Target, Barstar family protein from Bacteria (the chain shown may be one domain of it): MYVLPEGLARVPDFFRAIKSGLPLDPPLTGDRNWDALADSLWEGLNALEDGRIAIVWPQVHVGADAELATAVDVLDQVAGLLADPDATVGRPKVVHVILT
Starting design, a nanobody numbered straight along the chain rather than by an antibody scheme: QVQLQESGGGLVQAGGSLRLSCAASGSIFSKKANGWYRQAPGKEREFVAGISIYGSTEYADSVKGRFTISRDNDTVYLQMNSLKPEDTAVYYCAALVNTYFRDLSRVLYWGQGTQVTVSS

Co-folded model of the target and the binder:
């Protein structure tokens, strides 16, 4: 289970939280490239032995910041691709993205 | 099952233009990176152009400045300008797991292909 810091309000803070808390392959050096984040996070999570993954994001205020809505979309997209048997070569994962 | 279908291929004289289209059967097309690839007779399939779900684009050096990839939610396009005889190939659209367009093992689904022939 991966838990993001409470009250993330800005995109750079979100990127820092992902870089420090979630597996990335390769590691990211920037904080604004959504494609690099999605690619690295998928690769890092797909490499885990666990078949079930939870990512918890407490106190997200999606309606207050359109770019944070994009961050939620990125996590959801990565989860969907990890659940895809074709993308994972027959080894899909159950991934929950939980917003509290 | 996702199926990709290319259209817009044909015969054109050198210096001419063609626009290829690729449509998917199913709603997951917009959730993946997309690319165009080509295969000339006797050669291996090669990357032509790619577009991410967030709109970033990449091109093979041989087509940069002449070809443009674009996408709306349901369709991926390849605009091919200033065509040369060496652009003659079967063109395939593709959906990929990520933006590693030059790694063909990342292609999830291939289209059936459309022939492009550029005469001199």
């Amino acid at each position: 289970m991966y838990v993001l810091p409470e009250g993330l309000a800005r995109v750079p803070d979100f990127f820092r939280a992902i870089k420090s808390g979630l597996p990335l392959d390769p590691p990211l050096t920037g904080d604004r490239n959504w494609d690099a984040l999605a690619d690295s996070l998928w690769e890092g999570l797909n490499a885990l032995e666990d078949g079930r993954i939870a990512i918890v994001w407490p106190q997200v205020h999606v309606g207050a910041d359109a770019e944070l809505a994009t961050a939620v979309d990125v996590l959801d997209q990565v989860a969907g691709l990890l659940a895809d048997p074709d993308a994972t070569v027959g080894r899909p994962k159950v991934v929950h993205v939980i917003l509290t | 099952q996702v199926q990709l279908q290319e259209s817009g291929g044909g015969l054109v004289q050198a210096g001419g233009s063609l626009r290829l289209s690729c449509a998917a059967s199913g709603s997951i097309f917009s959730k993946k990176a997309n690319g165009w690839y080509r295969q000339a007779p006797g050669k291996e399939r090669e990357f032509v152009a790619g577009i991410s779900i967030y709109g970033s684009t990449e091109y093979a050096d041989s087509v940069k400045g002449r070809f443009t990839i674009s996408r709306d939610n349901d369709t991926v396009y390849l605009q091919m300008n200033s065509l040369k005889p060496e652009d003659t190939a079967v063109y395939y659209c593709a959906a990929l797991v990520n933006t590693y367009f030059r790694d063909l093992s990342r292609v999830l689904y291939w289209g059936q292909g459309t022939q492009v022939t550029v005469s001199s």
All structures and binding outcomes described here come from a structure prediction model; none was measured in a laboratory.

## Mutant 1: R106G + L108G

The first mutant replaces Arg106 and Leu108, both in the binder's third CDR loop, with glycine. It is expected to be a weaker binder than the starting design, which stays the working design.

The model places neither version on the target reliably, so there are no trustworthy contacts to compare. Glycine removes a positive charge at 106 and a greasy side chain at 108, and either loss could matter. Because the mutations come together, the drop cannot be assigned to one of them.

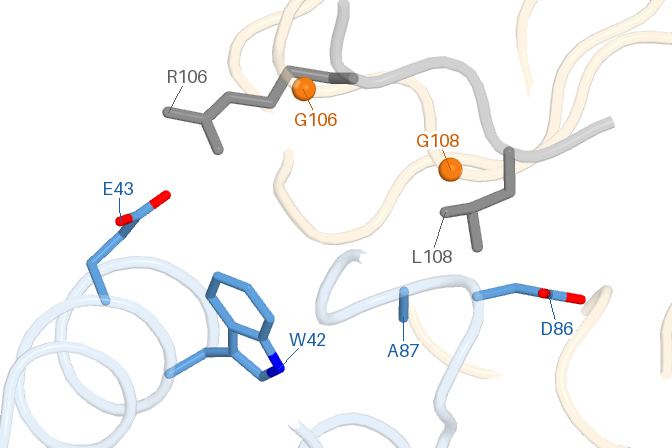
R106G + L108G in close-up, with the old side chains gray, the new ones orange and target residues Trp42, Glu43, Asp86 and Ala87 blue. Only one of the repeated predictions is pictured each time, with dashes for its possible hydrogen bonds; only those that persist from model to model count as bonds in the text.

## Mutant 2: Y54D + V97W

Here Tyr54 in the second CDR loop becomes aspartate and Val97 in the third becomes tryptophan. The mutant ranks lower than the working design, so neither mutation is kept.

Again, neither version has a dependable interface. One possible reason lies in charge: the target has many acidic residues, and Asp54 adds another negative charge to the binder. Trp97 is also far bulkier than valine, and the pair does not show which change does the harm.

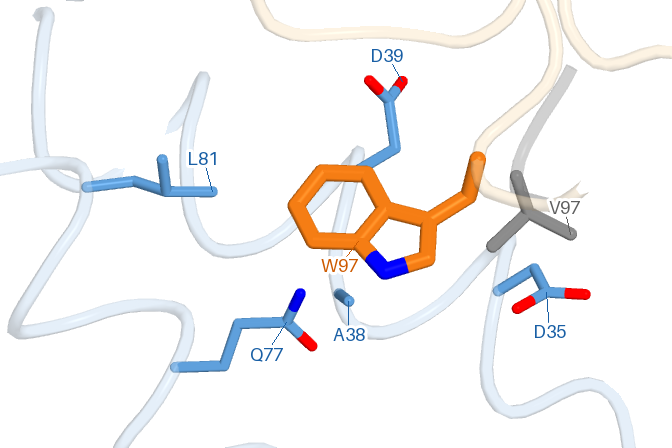
Y54D + V97W, with the old binder laid onto the new pose, near target residues Asp35, Ala38, Asp39, Gln77 and Leu81.

## Mutant 3: K32H

Lys32, in the first CDR loop, becomes histidine. Predicted binding is about the same, and the working design keeps its lysine.

Histidine is smaller than lysine and usually carries less positive charge. With no reliable placement before or after, the contacts cannot say why the exchange makes so little difference.

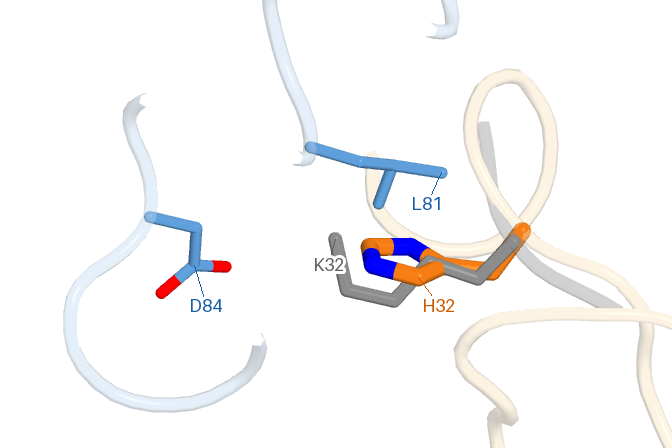
K32H in close-up, with target residues Leu81 and Asp84.

## Mutant 4: I53V + Y54H

Two neighbors in the second CDR loop change: Ile53 to valine and Tyr54 to histidine. This mutant is predicted to bind better than the starting design, and both mutations are carried forward.

The old contacts are unknown, but the new ones can be read. Val53 rests against the target's Gln77. His54 lies against Trp34, Asp35 and Val74 and hydrogen-bonds to Gln77. Histidine probably suits this mixed patch because its ring is both aromatic and polar, though the share owed to Val53 remains open.

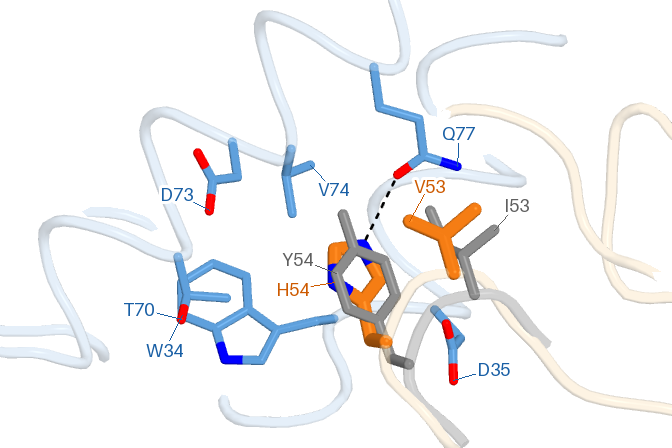
I53V + Y54H in close-up, with target residues Trp34, Asp35, Thr70, Asp73, Val74 and Gln77.

## Mutant 5: T99F

Thr99, in the third CDR loop, becomes phenylalanine. The mutation is expected to hurt badly, and threonine stays.

In the working design, Thr99 sits against the target's Asp35 and Asp39 and hydrogen-bonds to Asp39. With Phe99, the model no longer offers a placement worth trusting. A likely reason is polarity: phenylalanine's side chain cannot hydrogen-bond to an acid as threonine's can, and it is much larger.

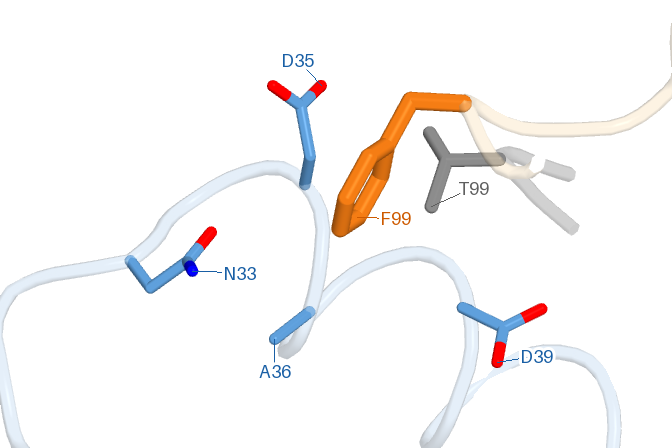
T99F in close-up, with target residues Asn33, Asp35, Ala36 and Asp39.

## Mutant 6: L108P

Leu108, near the end of the third CDR loop, becomes proline. The mutant is predicted to bind worse, so the working design is unchanged.

Leu108 touches the target's Ala87, one greasy side chain against another. The model gives no reliable contacts for Pro108. Proline is smaller and its ring stiffens the backbone, which may disturb the loop.

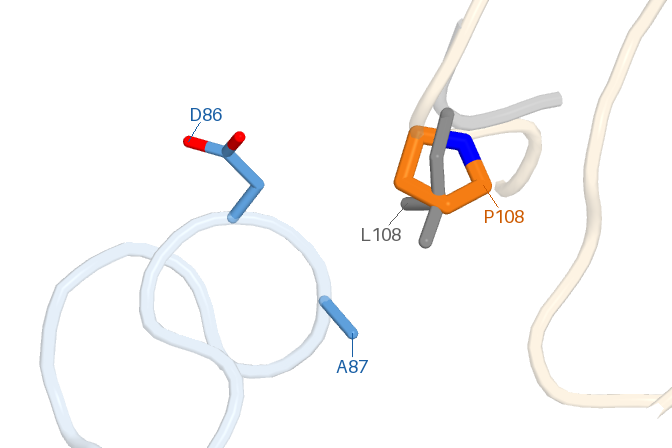
L108P in close-up, with target residues Asp86 and Ala87.

## Mutant 7: K31R + V97L

Lys31 in the first CDR loop becomes arginine, and Val97 in the third becomes leucine. Predicted binding is weaker, and both original residues remain.

Before the change, Lys31 forms a salt bridge with the target's Asp76 and lies along Gln77, Gly80 and Leu81, while Val97 nestles against Trp42 and Ala87. Afterward neither position has a dependable contact. Both swaps preserve the general chemistry, positive for positive and greasy for greasy, so differences in size or shape may be to blame. The pair leaves open which one matters.

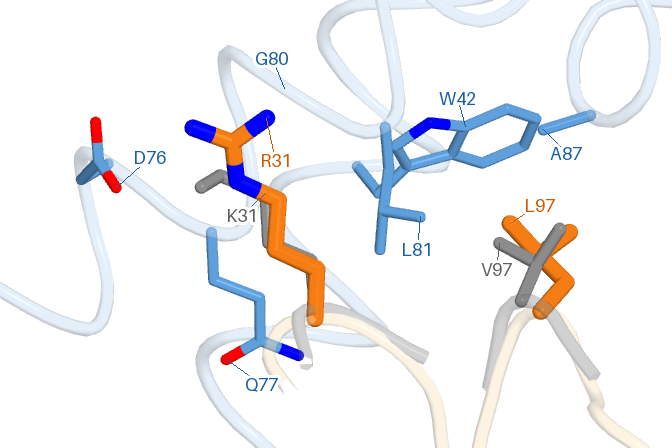
K31R + V97L in close-up, with target residues Trp42, Asp76, Gln77, Gly80, Leu81 and Ala87.

## Mutant 8: K31V

Lys31 changes again, this time alone and to valine. The mutant is expected to be a much weaker binder, and lysine is retained.

Valine is short and uncharged, so it cannot form the salt bridge that Lys31 makes with the target's Asp76. It also lacks the length that lets lysine lie along Gln77, Gly80 and Leu81. Loss of the positive charge beside an acid is the likeliest reason for the fall, and the predicted interface is no longer reliable.

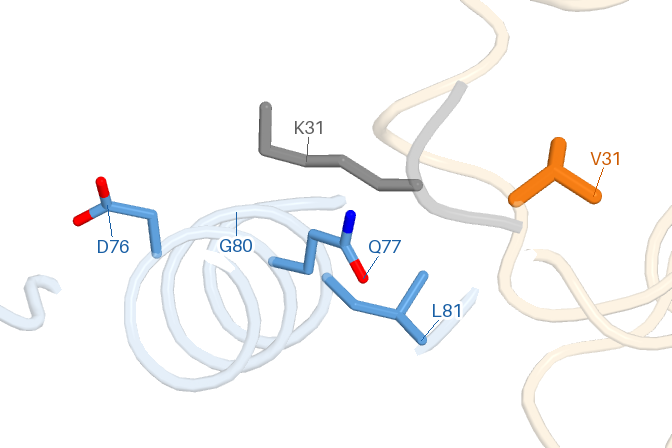
K31V in close-up, with target residues Asp76, Gln77, Gly80 and Leu81.

## Mutant 9: S52G

Ser52, in the second CDR loop, becomes glycine. This mutant ranks far higher, and Gly52 joins the working design alongside Val53 and His54.

On its own, position 52 seems to lose something: Ser52 hydrogen-bonds to the target's Asp35, whereas Gly52 makes only slight contact with it. The gains appear nearby. The backbones of Val53 and His54 now hydrogen-bond to Asp35, and that of Lys31 to Gln77. Perhaps the smaller residue lets the loop settle closer to the target.

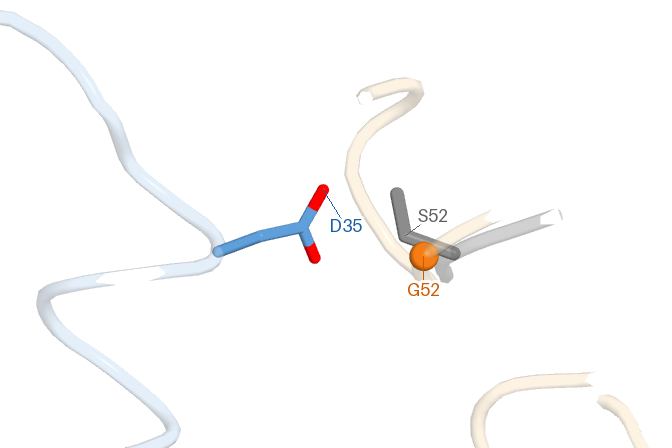
S52G in close-up, with target residue Asp35.

## Mutant 10: H54L

His54 becomes leucine. Predicted binding is much weaker, so the histidine is kept.

Leu54 still lies against the target's Trp34, Asp35 and Val74, and its backbone keeps the hydrogen bond to Asp35. What goes is the side chain's hydrogen bond to Gln77 and its contact with Asp73. Elsewhere, Lys31 loses its backbone hydrogen bond to Gln77, and Val97 moves off Leu81. Greasy contact alone is apparently not enough here; a polar side chain seems to be needed.

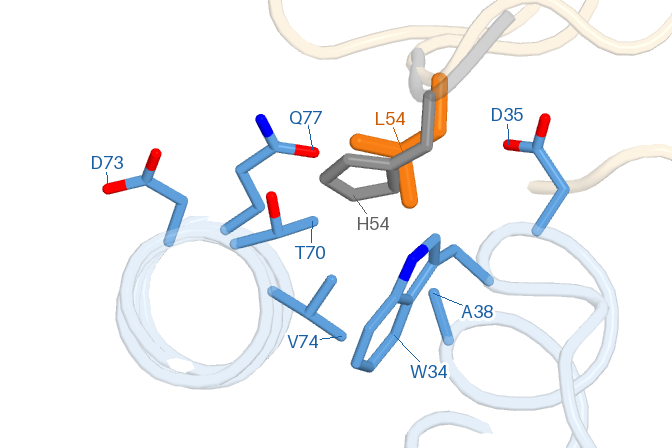
H54L in close-up, with target residues Trp34, Asp35, Ala38, Thr70, Asp73, Val74 and Gln77.

## Mutant 11: G52V

Gly52 becomes valine. The mutation is expected to hurt severely, and glycine remains.

Both residues make only slight contact with the target's Asp35, so the direct contacts explain little. The surroundings do shift. Lys31 trades its salt bridge with Asp76 for one with Asp84 and leaves Gln77, Lys32 trades Asp84 for Asp39, and the binder's Val2 meets Asp86. Valine's added bulk may be what forces this rearrangement.

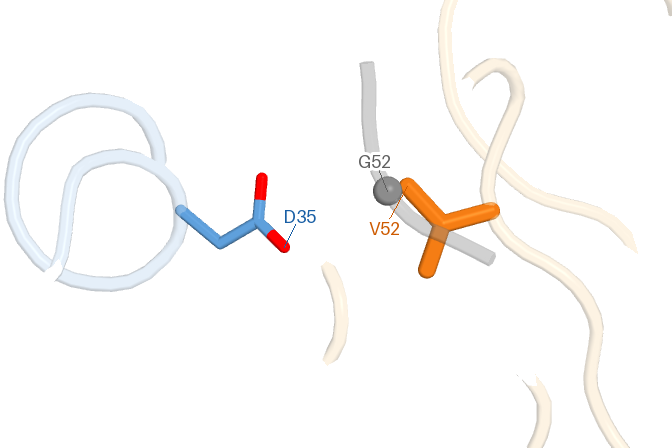
G52V in close-up, with target residue Asp35.

## Mutant 12: Y100P

Tyr100, in the third CDR loop, becomes proline. The mutant ranks level with the working design, which keeps its tyrosine.

Tyr100 lies against the target's Asp39, and Pro100 only grazes it. Val97 also loses contact with Leu81. Despite these losses the prediction hardly moves, which suggests that tyrosine's large ring adds little at this spot.

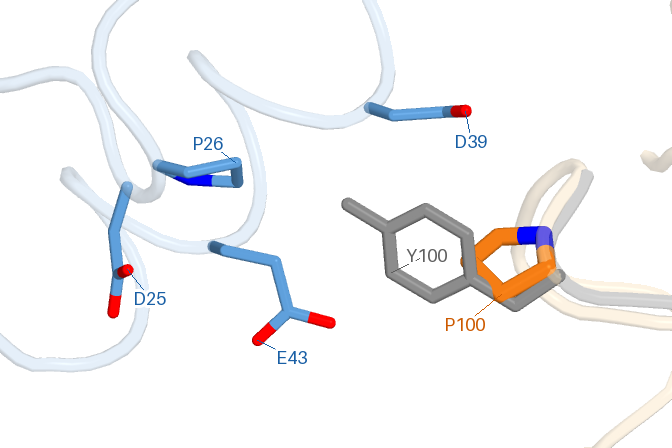
Y100P in close-up, with target residues Asp25, Pro26, Asp39 and Glu43.

## Mutant 13: N98V

Asn98, in the third CDR loop, becomes valine. It is expected to be a stronger binder, and Val98 is carried forward.

Asn98 sits against the target's Asp39 and hydrogen-bonds to Glu43. Val98 gives up that hydrogen bond but keeps Asp39 and gains Trp42, while Leu108 picks up contact with Asp86. A greasy side chain probably suits the large aromatic face of Trp42 better than a polar one does.

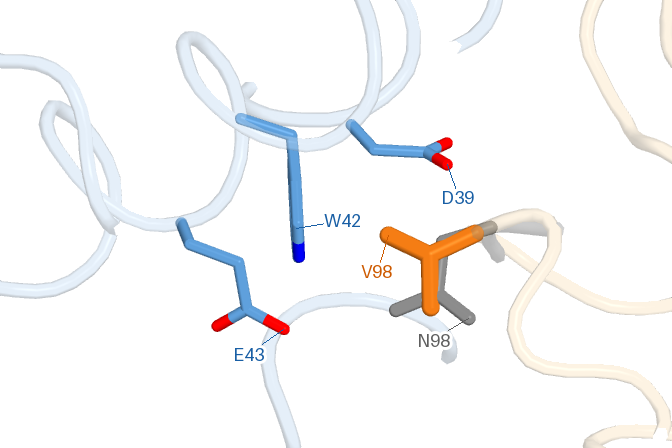
N98V in close-up, with target residues Asp39, Trp42 and Glu43.

## Mutant 14: R106E

Arg106 becomes glutamate, a reversal of charge. Predicted binding is essentially unchanged, and arginine stays.

Arg106 forms a salt bridge with the target's Glu43; Glu106 instead puts a negative charge near that same negative residue. Such a swap would normally be expected to cost something. The contacts do not explain why it doesn't, but this salt bridge seems to contribute little.

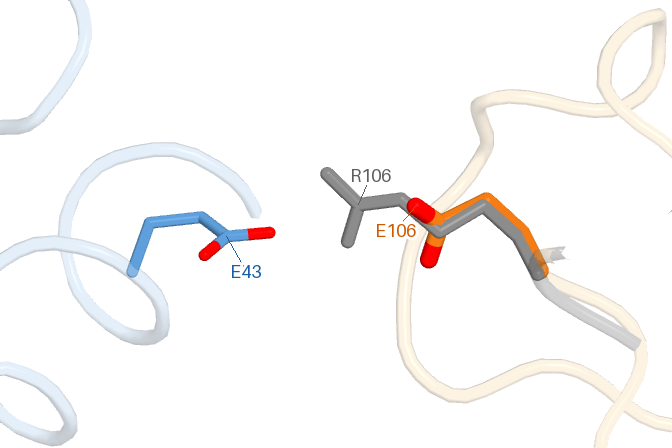
R106E in close-up, with target residue Glu43.

## Mutant 15: G55F

Gly55, in the second CDR loop, becomes phenylalanine. The mutant is predicted to bind about as well as the working design, and glycine stays.

Gly55 meets the target through its backbone, which hydrogen-bonds to Asp35. Phe55 keeps that bond, and its large ring adds no listed contact, which probably explains the flat result.

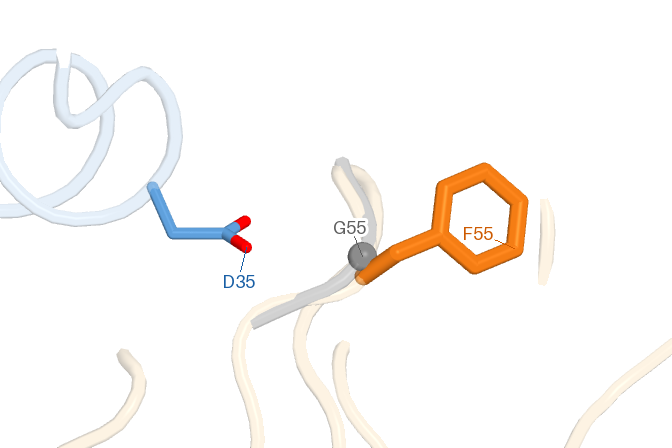
G55F in close-up, with target residue Asp35.

## Mutant 16: G55H

The same glycine becomes histidine. Again the prediction shows no real change, and Gly55 remains.

The backbone hydrogen bond to the target's Asp35 survives once more. Histidine could in principle offer polar contacts, but none appears, so the side chain likely plays no large part here.

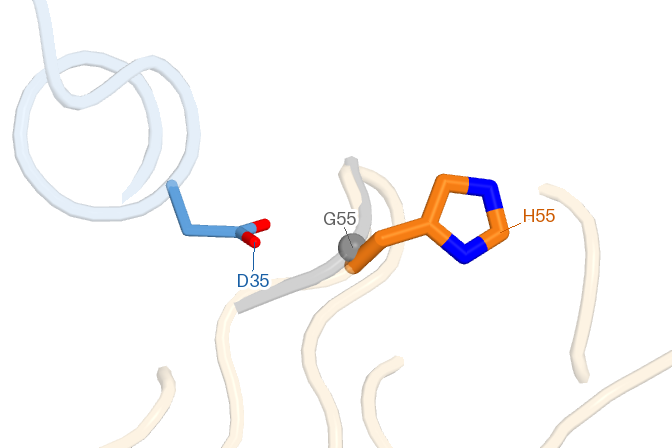
G55H in close-up, with target residue Asp35.

## Mutant 17: L108I

Leu108 becomes isoleucine. The two rank about equally, and leucine is kept.

Leu108 rests against the target's Asp86 and Ala87, while Ile108 touches both only lightly. The side chains are equally greasy and similar in size, which may be why the looser contact costs so little.

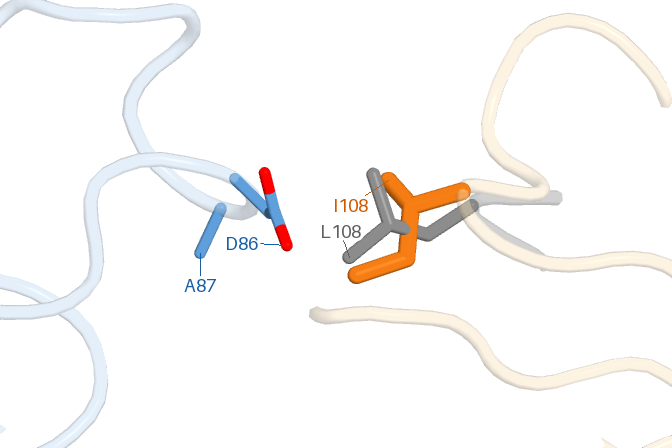
L108I in close-up, with target residues Asp86 and Ala87.

## The final design

The best design is the one reached with N98V. It carries S52G, I53V, Y54H and N98V, and is predicted to bind far better than the starting design, through an interface the model now places with confidence.

Final design: QVQLQESGGGLVQAGGSLRLSCAASGSIFSKKANGWYRQAPGKEREFVAGIGVHGSTEYADSVKGRFTISRDNDTVYLQMNSLKPEDTAVYYCAALVVTYFRDLSRVLYWGQGTQVTVSS

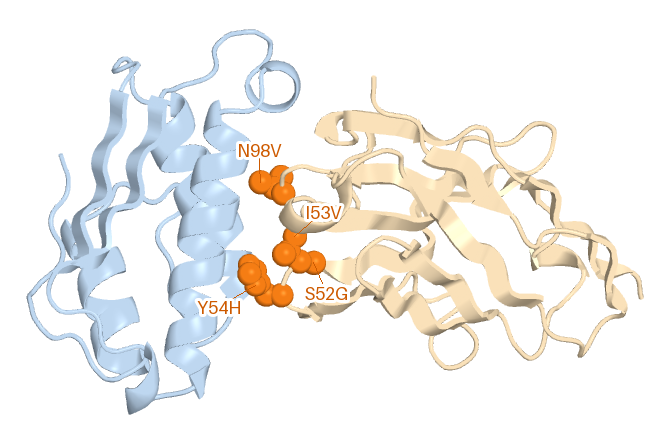
The whole final complex, with the target pale blue, the binder pale orange and the side chains that differ from the start shown as orange spheres.

## What this target wants from a binder

The predictions favor a binder that answers an acidic surface with positive charge, hydrogen bonds and a few well-placed greasy side chains.

In the first CDR loop, position 31 wants lysine, facing Asp76. Valine is strongly disfavored; arginine was tried only alongside V97L, so its own effect is unknown.

In the second loop, position 52 wants to be small: glycine ranks well above serine and valine. Position 54 favors histidine, which combines ring contacts with a hydrogen bond to Gln77, and leucine is a poor substitute. Position 55 tolerates different side chains while its backbone holds Asp35.

In the third loop, Thr99 suits Asp35 and Asp39, and phenylalanine should be avoided there. Position 98 prefers valine to asparagine, next to Trp42. Position 108 accepts leucine or isoleucine but not proline. Val97 contacts Trp42, Leu81 and Ala87, though its replacements were tested only in pairs. Positions 100 and 106 look forgiving, even to a reversed charge at 106.

The broader lesson is that a side chain's own contacts can mislead. Removing serine's hydrogen bond at 52 is predicted to help, while removing the salt bridge at 106 changes little.